# Reading the interface between a minibinder and XapR

The target, XapR, a DNA-binding transcriptional activator from Acetobacteraceae: MGSHQNNAQTDQNLLFRLIVSGQISLTSLVEALAVAEHRNFRKAGETLQISQSSISNRIATLEGIIGFRLFERRNGVHVTYEGQQFLSVINEAVRLMVGVQSSSAGGFLRNILDRFVKYSPYVRLVSGEFAPDLLISGLRQREIDIAFTPDVPPPRTLAHDILCVMPLWTETMMAALSEHDPVAMQDTVTWNDLADHTFLVRREGMGSWLMAQALPYLEQHGAPPRIEHMIVGRDTLLADVVRRQAVALTSAATTSLSVPGVRLLPLAGDPIALTFHALWSRQNHNPALQTLLKLVRTVKPPNVSDAT

The starting design, a 67-residue minibinder: SKKRRAKAILDAAQQAQDQFQRRMRDIRNDPDFGDGDDEKRLFLARAQSQYLKIMLIILKELQRVLS

The predicted pose of the binder on its target:
């Protein structure tokens, strides 16, 4: 199923590696694009002022390197399906896939990503929120270039997948409640206050990890909490918190969102600190990753100690 | 004209490619950038990023000229 499961991120990374290694010339990409626009090798050659035989030979060499044909010549020159995917990727800059498990609408992550976009205008920044296991597999397969998560794999997994880790910032765990919930009238909430609520947990993001951190505190007070897993966005989850007078665990970054009827309250007692880390593969050679890592090191928050 | 601009774009692509390959070789062979791949990694990544920026400019300008 590899050919049917390839995505634009994987194809773009391979293309850019072949370009920066010198295996694919930039001139051959110019020539391929000209053939695609003209749908005619002779016309492309006339426009670029090179012989048709030269352009044909270099396209054939390119096709040999990438392992598939870009063009077919049945009833004129047509771009193949694989050719369309390949050529659409060269119309974009280096792509950087960021896996997030916190809101990027505020705080340190927003600052970093906003500055990165300004600093690297030719890098296409793409963000995704992933379930925890898909985040790790994506990093291993270099489908995700870098992840920002409090859920650091154990040392054995880091070594096996050759993952680097760098601590960046800390947030506190928060409970999201309906503003009409009597418990929400307080400045903080206790685990006892929450024990009889249904906990709503999103599949994507860090919700399952947050719930795992909370379970020891909730189970100290009796029966296990009621937990319902959902396949929804964060805004829909929070709307259901209000509608059902349920609870969701989240982080302080969620305070940058405005969802009607939701109150975010810290937990009473010692706060549960959520230390977010950057995770990336040491074997990831995407040049945009190195640029982002430099920026991250430059703007590191002052209250996070180095874990090097 | 279209042909003149397209040819200039192809020539710019060749020049950018040659300059990039020279820059990469210079970084790899010059001890002033360090003695190992880890020490040179940032310099190599910067050169690669600059080349990819030039690639985008060249390919987008070609699309504009050919459209």
């Amino acid at each position: 199923m590899g050919s049917h499961q390839n995505n634009a991120q994987t194809d773009q990374n391979l293309l850019f590696r072949l370009i920066v290694s010198g295996q694919i010339s930039l001139t051959s990409l110019v020539e391929a694009l000209a053939v695609a626009e003209h749908r005619n090798f002779r016309k492309a050659g006339e426009t670029l002022q090179i012989s048709q035989s030269s352009i044909s030979n270099r396209i054939a060499t390119l096709e040999g390197i990438i392992g598939f044909r870009l063009f077919e010549r049945r009833n004129g020159v047509h771009v193949t399906y694989e050719g369309q995917q390949f050529l659409s990727v060269i119309n974009e800059a280096v792509r950087l896939m960021v896996g997030v498990q916190s809101s990027s609408a505020g705080g340190f992550l927003r600052n970093i990503l906003d500055r990165f976009v300004k600093y690297s205008p030719y890098v296409r920044l793409v963000s995704g929120e992933f379930a925890p296991d898909l985040l790790i597999s994506g990093l291993r397969q270099r489908e995700i270039d870098i992840a920002f998560t409090p859920d650091v794999p154990p040392p054995r997994t880091l070594a096996h997948d050759i993952l680097c880790v760098m601590p960046l910032w800390t947030e506190t765990m928060m409970a999201a409640l309906s503003e009409h919930d009597p418990v929400a009238m307080q400045d903080t909430v206790t685990w006892n206050d929450l024990a009889d609520h249904t906990f709503l947990v999103r599949r994507e993001g860090m919700g399952s990890w947050l719930m795992a951190q909370a379970l020891p505190y909730l189970e100290q007070h009796g029966a296990p909490p009621r937990i319902e897993h959902m396949i929804v966005g964060r805004d829909t989850l929070l709307a259901d918190v209000v509608r059902r007078q349920a609870v969701a665990l989240t982080s302080a970054a969620t305070t940058s969102l405005s969802v009607p009827g939701v109150r975010l309250l810290p937990l009473a007692g010692d706060p549960i600190a959520l230390t977010f880390h950057a995770l990336w593969s040491r074997q990831n050679h995407n040049p945009a990753l190195q640029t982002l890592l430099k920026l991250v090191r430059t703007v590191k928050p002052p209250n996070v100690s180095d874990a090097t | 004209s279209k042909k003149r601009r397209a040819k200039a774009i192809l020539d710019a692509a060749q020049q950018a490619q040659d300059q990039f390959q020279r820059r990469m070789r210079d970084i790899r062979n010059d001890p002033d950038f360090g003695d190992g791949d880890d020490e040179k990694r940032l310099f190599l990544a910067r050169a690669q990023s600059q080349y990819l920026k030039i690639m985008l400019i060249i390919l987008k300008e070609l699309q504009r000229v050919l459209s």

The site is a largely hydrophobic, helical surface that includes target residues Phe16, Ile19, Val20, Leu26, Leu29, Val30, Leu33 and Ile90. The binder lays its second helix along this surface, while its first helix runs past target Ser25 and Thr27 to the region from Thr47 to Ile50.

Every structure and binding effect here is computed, and none is measured. Each variant is built on and compared with the parent, the best design up to that point.

## The hydrophobic face of the second helix

In terms of binding the target, Met55Ala is predicted to make the binder superior to the starting design. Methionine reaches target Phe16, Ile19 and Leu26, whereas alanine touches only Leu26. Lost contacts do not explain a gain, but the long side chain may crowd the interface, and a methyl group may let the helix settle more comfortably. This variant becomes the parent.

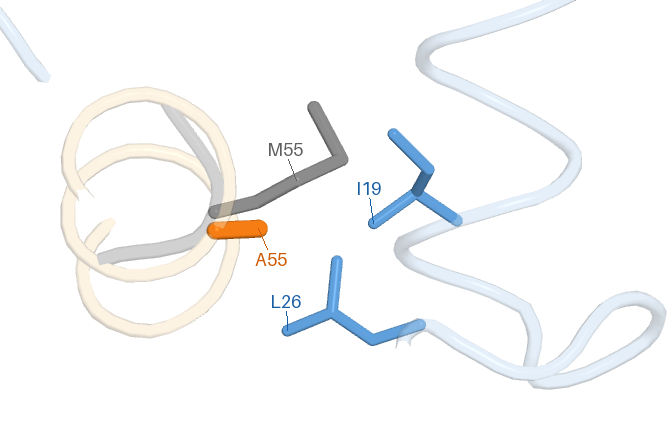
Met55Ala beside target Ile19 and Leu26, with the old side chain in gray, the new one in orange and target residues in blue. These views use one predicted model apiece and draw its polar contacts as dashes; the text counts only contacts that most of the models share.

Bottom line on Ala45Ser, Leu56Met and Leu59His together: far poorer predicted binding. In the parent, binder Ala45 has no lasting contact, Leu56 rests on target Phe16, and Leu59 sits among target Leu26, Leu29, Val30, Leu33 and Ile90. The variant has no reliable placement on the target. A polar imidazole in that greasy pocket is the likeliest cause, although the three substitutions cannot be separated. The parent stays.

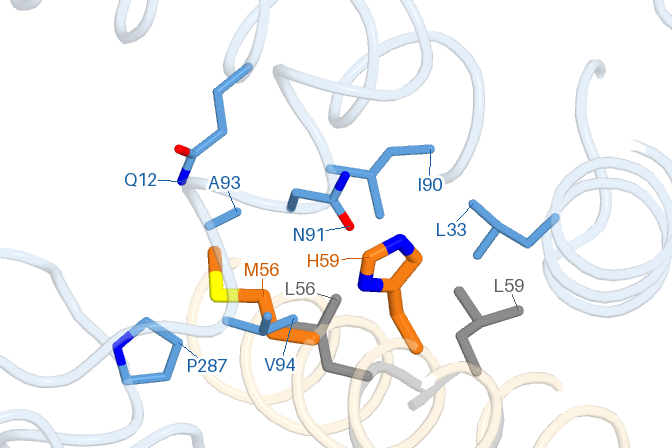
Leu59His and Leu56Met, with target residues including Leu33, Ile90 and Val94.

The Leu52Phe variant's predicted affinity for the target is roughly maintained. Leucine lies against target Phe16, Ile19 and Val20. The ring keeps the first two and trades Val20 for Gln12 and Leu15, while binder Leu56 loses its contact with target Phe16. The gains and losses appear to cancel, and Leu52 is kept.

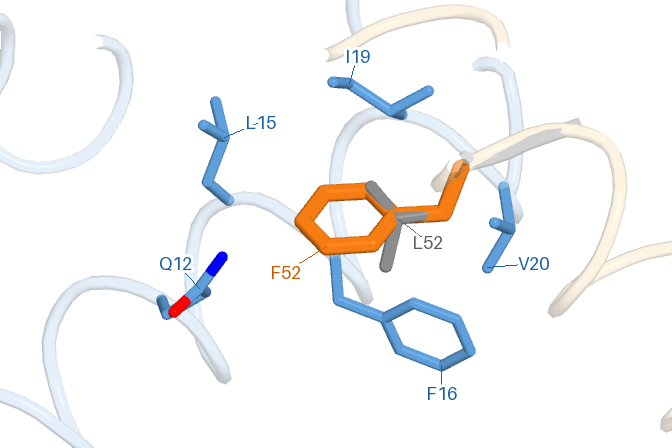
Leu52Phe with target Gln12, Leu15, Phe16, Ile19 and Val20.

Checked in silico, the combination of Leu56Tyr, Ile58Thr and Leu59Tyr looks like a major downgrade. The binder adopts a different pose. Its Tyr56 leaves target Phe16 for Leu33, Ile90, Val94 and Tyr122, hydrogen bonding to the backbone of the last. Binder Thr58 rests on target Val30, which isoleucine only grazes.

Binder Tyr59 gives up target Leu26, Leu29 and Ile90, extends toward Ala34 and Leu48, and hydrogen bonds to Glu37. The two bulky rings probably cannot fit where the leucines do, and new hydrogen bonds do not make up for the displacement. None of these substitutions is kept.

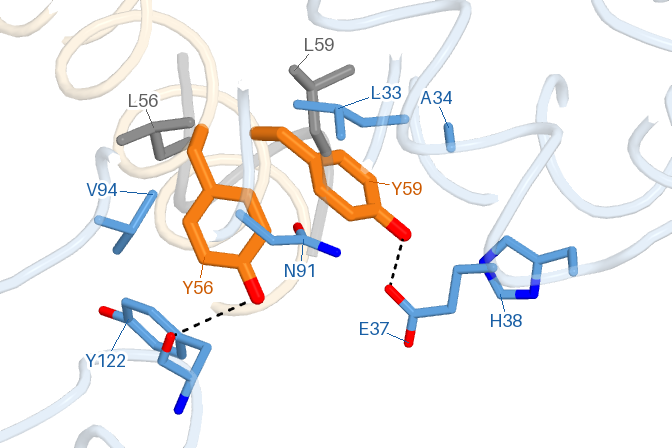
Leu59Tyr and Leu56Tyr, with target residues including Leu33, Glu37, Val94 and Tyr122.

With Ile57Met, Leu59Ala and Leu66Asp, the modelled association with the target seems to deteriorate sharply. In the parent, binder Ile57 touches target Tyr122, Leu59 fills its pocket, and Leu66 lies on target Ala34 and Glu37. No dependable pose emerges for the variant. Alanine would leave the pocket largely empty, and aspartate would bring a negative charge up to target Glu37. Either could contribute, and the parent is unchanged.

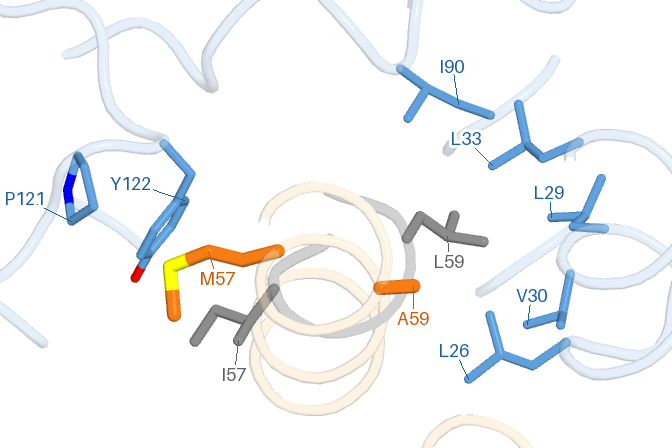
Leu59Ala and Ile57Met on the parent's pose, with target residues including Leu26, Leu33, Ile90 and Tyr122.

## The edges and flanks of the site

As a result of Lys7Arg and Gln63Met, predicted affinity increases. Binder Lys7 simply leans on target Gln49. Arginine keeps that contact and adds hydrogen bonds to the backbone of target Leu48 and Gln49, a role that suits the many donors of its guanidinium group. At position 63, glutamine's hydrogen bond to target Asn91 gives way to hydrophobic contact between methionine and target Leu33.

Elsewhere, binder Asp38 gains a salt bridge with target Arg282, and binder Lys60 a hydrogen bond to the backbone of target Glu92. Binder Ala13 loses touch with target Thr27. The credit belongs to the pair, and both substitutions enter the new parent.

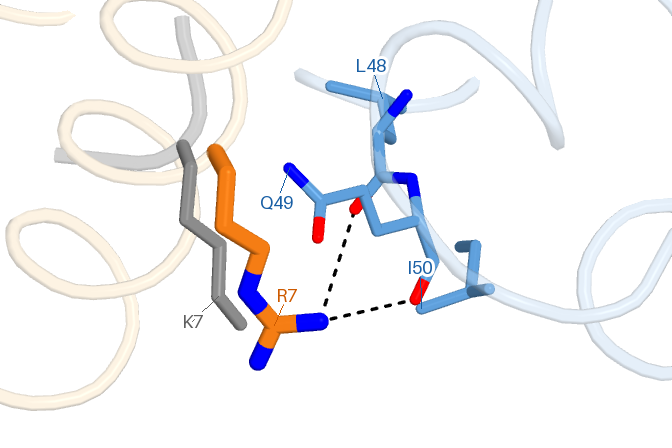
Lys7Arg with target Leu48, Gln49 and Ile50.

For binding the target, Gln17Ser, Ser49Leu and Leu52Tyr together are expected to make the binder far inferior to the parent. Binder Gln17 normally lies on target Ser25 and hydrogen bonds to the backbone of Leu26. Binder Ser49 only brushes target Pro287 and its neighbours, while Leu52 contacts target Phe16, Ile19, Val20 and Pro287.

The variant cannot be placed with any certainty. Serine at 17 may be too short to make the backbone bond, or tyrosine may bury its hydroxyl among nonpolar groups. The set is dropped without a verdict on any one member.

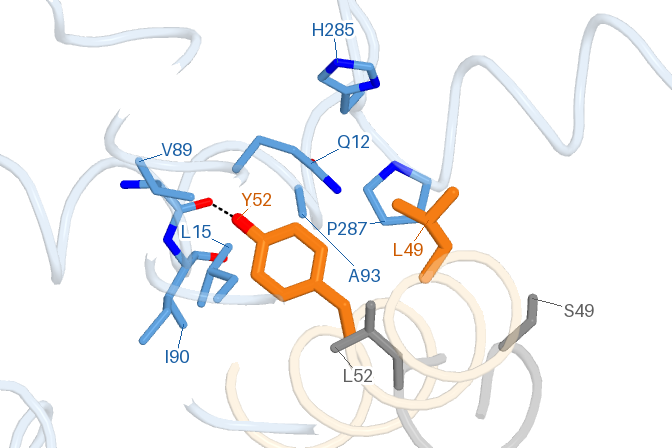
Leu52Tyr and Ser49Leu, with target residues including Leu15, Ile90, His285 and Pro287.

The bottom line on Ser49Leu, Lys53His and Lys60Arg is improved predicted binding. Where serine hardly meets the target, binder Leu49 nestles against target Val123, Pro287, Ala288 and Thr291, a mostly nonpolar patch suited to a branched hydrocarbon. Binder His53 lies on target Tyr122, replacing lysine's contact with Pro287. Binder Arg60 keeps the backbone hydrogen bond to target Glu92 and adds one to Ile90.

The early part of the second helix also engages, with binder Asp38, Arg41 and Leu42 gaining contacts to target Arg297, Lys294 and Tyr119, respectively. Binder Asp38 loses its salt bridge, and Ala6 its contact with target Thr47. All three substitutions pass into the new parent. Since Leu49 is present here too, it is unlikely to explain the previous variant's loss by itself.

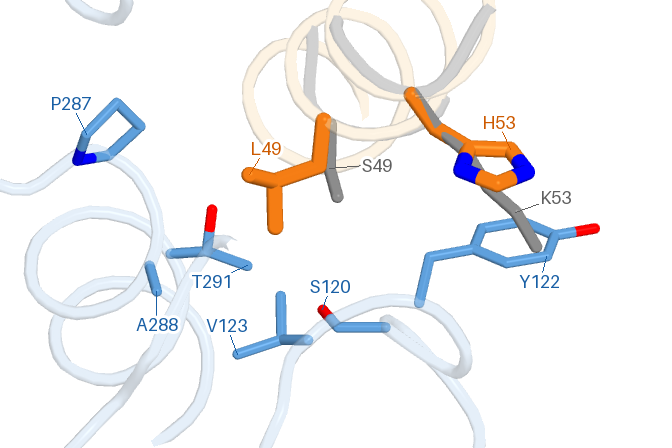
Ser49Leu and Lys53His, with target residues including Tyr122, Val123, Pro287 and Thr291.

The Arg7Lys variant's computed affinity stays about the same. Lysine still rests on target Gln49 but makes neither of arginine's backbone hydrogen bonds. Those bonds therefore seem to be worth little, perhaps because water competes for them. This hints that Met63 matters more in the earlier pair, though the surrounding sequence has since changed. The parent keeps Arg7.

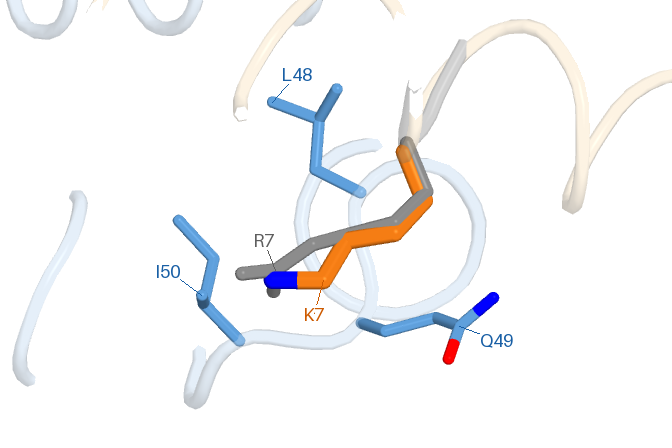
Arg7Lys with target Leu48, Gln49 and Ile50.

Tested in silico, Leu62Val looks like a wash. Both side chains contact target Val30 and Leu33, so the shorter branched residue apparently covers this spot well enough. Leu62 stays.

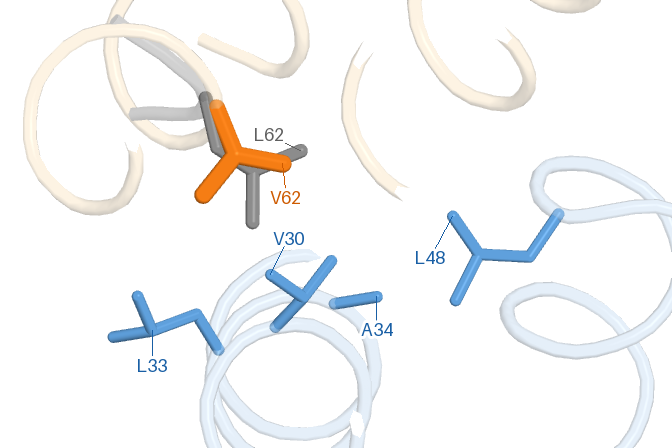
Leu62Val with target Val30, Leu33, Ala34 and Leu48.

## Contacts across both helices

With Gln17Asp, Leu42Phe and Tyr51Lys, the predicted association seems to weaken. Binder Asp17 preserves the contact with target Ser25 and the backbone hydrogen bond to Leu26. Binder Phe42 keeps target Lys294 and gains Thr291, but gives up leucine's contacts with Tyr119, Leu295 and Thr298. Binder Lys51 still touches target Ile19 and hydrogen bonds to its backbone, yet no longer covers Leu26 as tyrosine does.

Binder Gln48 also loses its hydrogen bond to the backbone of target Val20, while binder Ala6 and Ala55 pick up target Thr47 and Ile19, respectively. Poorer hydrophobic coverage at 42 and 51 is a plausible cause, though neither is tested alone. The parent is retained.

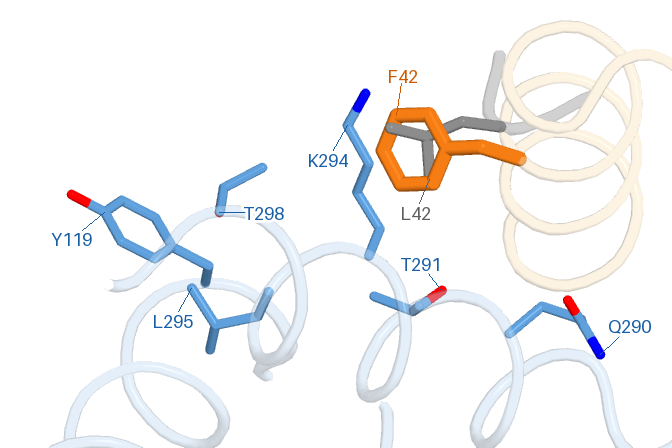
Leu42Phe, with target residues including Tyr119, Thr291, Lys294, Leu295 and Thr298.

As a result of Arg46Lys and Leu59Asp, expected affinity falls steeply. Binder Arg46 only skims target Tyr119, and lysine preserves its charge. Aspartate, however, would put a carboxylate into the hydrophobic pocket of binder Leu59, at a high cost in lost hydration. That is the more likely reason no convincing pose is found, and neither substitution is carried forward.

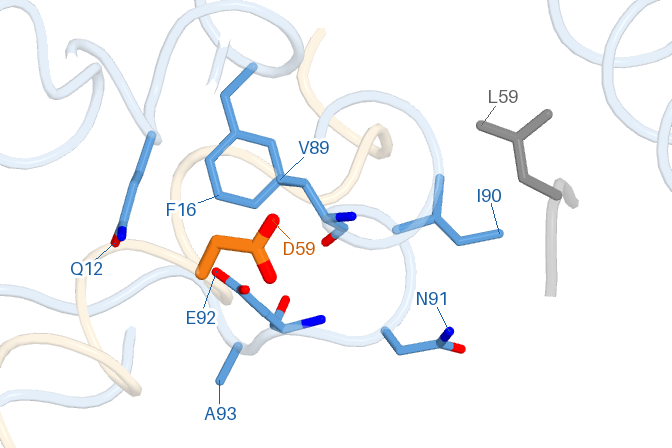
Leu59Asp on the parent's pose, with target residues including Phe16, Val89 and Ile90.

In terms of predicted binding, Ala6Gly makes the binder inferior to the parent. Alanine and glycine both make only glancing contact with target Thr47 and Leu48, so local contacts do not explain the result. Farther away, binder Asp38, Arg41 and Leu42 lose their contacts with target Arg297, Lys294 and Tyr119, respectively. Glycine favors helices much less than alanine does and may loosen the binder's fold. Ala6 is kept.

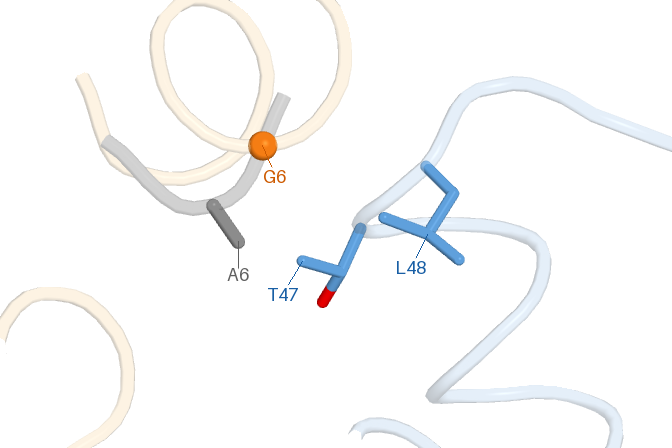
Ala6Gly with target Thr47 and Leu48.

Bottom line on Gln17Met and Glu39Arg: much poorer modelled binding. The variant has no trustworthy pose. Methionine cannot replace the hydrogen bond from binder Gln17 to the backbone of target Leu26. Binder Glu39 scarcely touches target Thr298, but reversing its charge near target Lys294 and Arg297 could also be costly. The two effects cannot be told apart, and the parent stands.

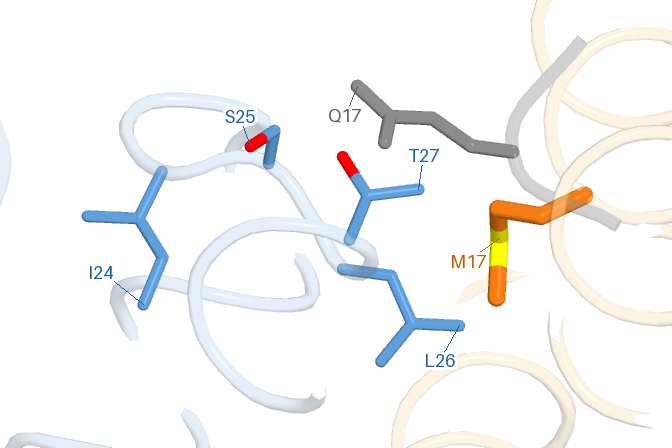
Gln17Met on the parent's pose, with target Ile24, Ser25, Leu26 and Thr27.

The Leu49Ser variant's predicted affinity for the target decreases. Serine keeps only target Pro287, giving up Val123, Ala288 and Thr291. Binder Asp38 loses target Arg297, and binder Arg41 and Leu42 both lose target Lys294, although binder Ala6 regains target Thr47. This reversal isolates position 49 and suggests that leucine helps hold this stretch of helix against the target. Leu49 is kept.

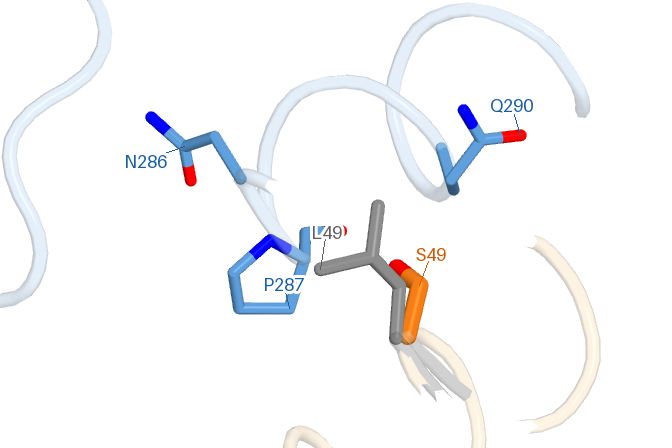
Leu49Ser with target Asn286, Pro287 and Gln290.

## What the target asks of a binder

The best design overall carries Lys7Arg, Ser49Leu, Lys53His, Met55Ala, Lys60Arg and Gln63Met. It has a confidently modelled interface and is predicted to bind far better than the starting design.

Its sequence: SKKRRARAILDAAQQAQDQFQRRMRDIRNDPDFGDGDDEKRLFLARAQLQYLHIALIILRELMRVLS

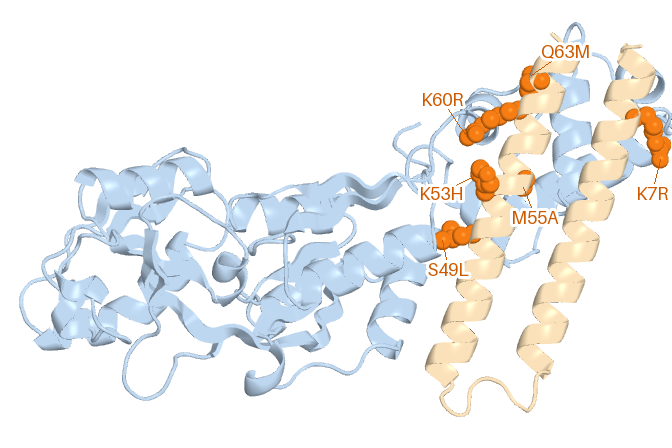
The whole final complex, with the target in pale blue, the binder in pale orange and side chains that differ from the start as orange spheres.

The predictions favor a hydrophobic stripe along the binder's second helix, formed by Tyr51, Leu52, Leu56, Leu59, Leu62, Met63 and Leu66. Leu59 appears central, filling the pocket of target Leu26, Leu29, Val30, Leu33 and Ile90. Every variant that replaces it fares far worse, although each carries other substitutions too. Size needs matching to position: alanine is preferred to methionine at 55, while 52 tolerates phenylalanine and 62 tolerates valine.

On the flank, the predictions favor leucine over serine at binder position 49, against target Val123, Pro287, Ala288 and Thr291. Binder Leu42 extends that contact surface. His53 and Arg60 belong to the best design, but their separate contributions are unknown. On the first helix, binder Leu10 supplies hydrophobic contact with target Val30, Leu48 and Ile50. Position 17 seems to need a polar side chain able to reach the backbone of target Leu26, and position 7 accepts lysine or arginine.

The predictions argue against glycine at binder position 6 and, less directly, against charged, polar, tiny or bulky residues at 59. They also discourage trading well-fitted hydrophobic contacts for extra hydrogen bonds.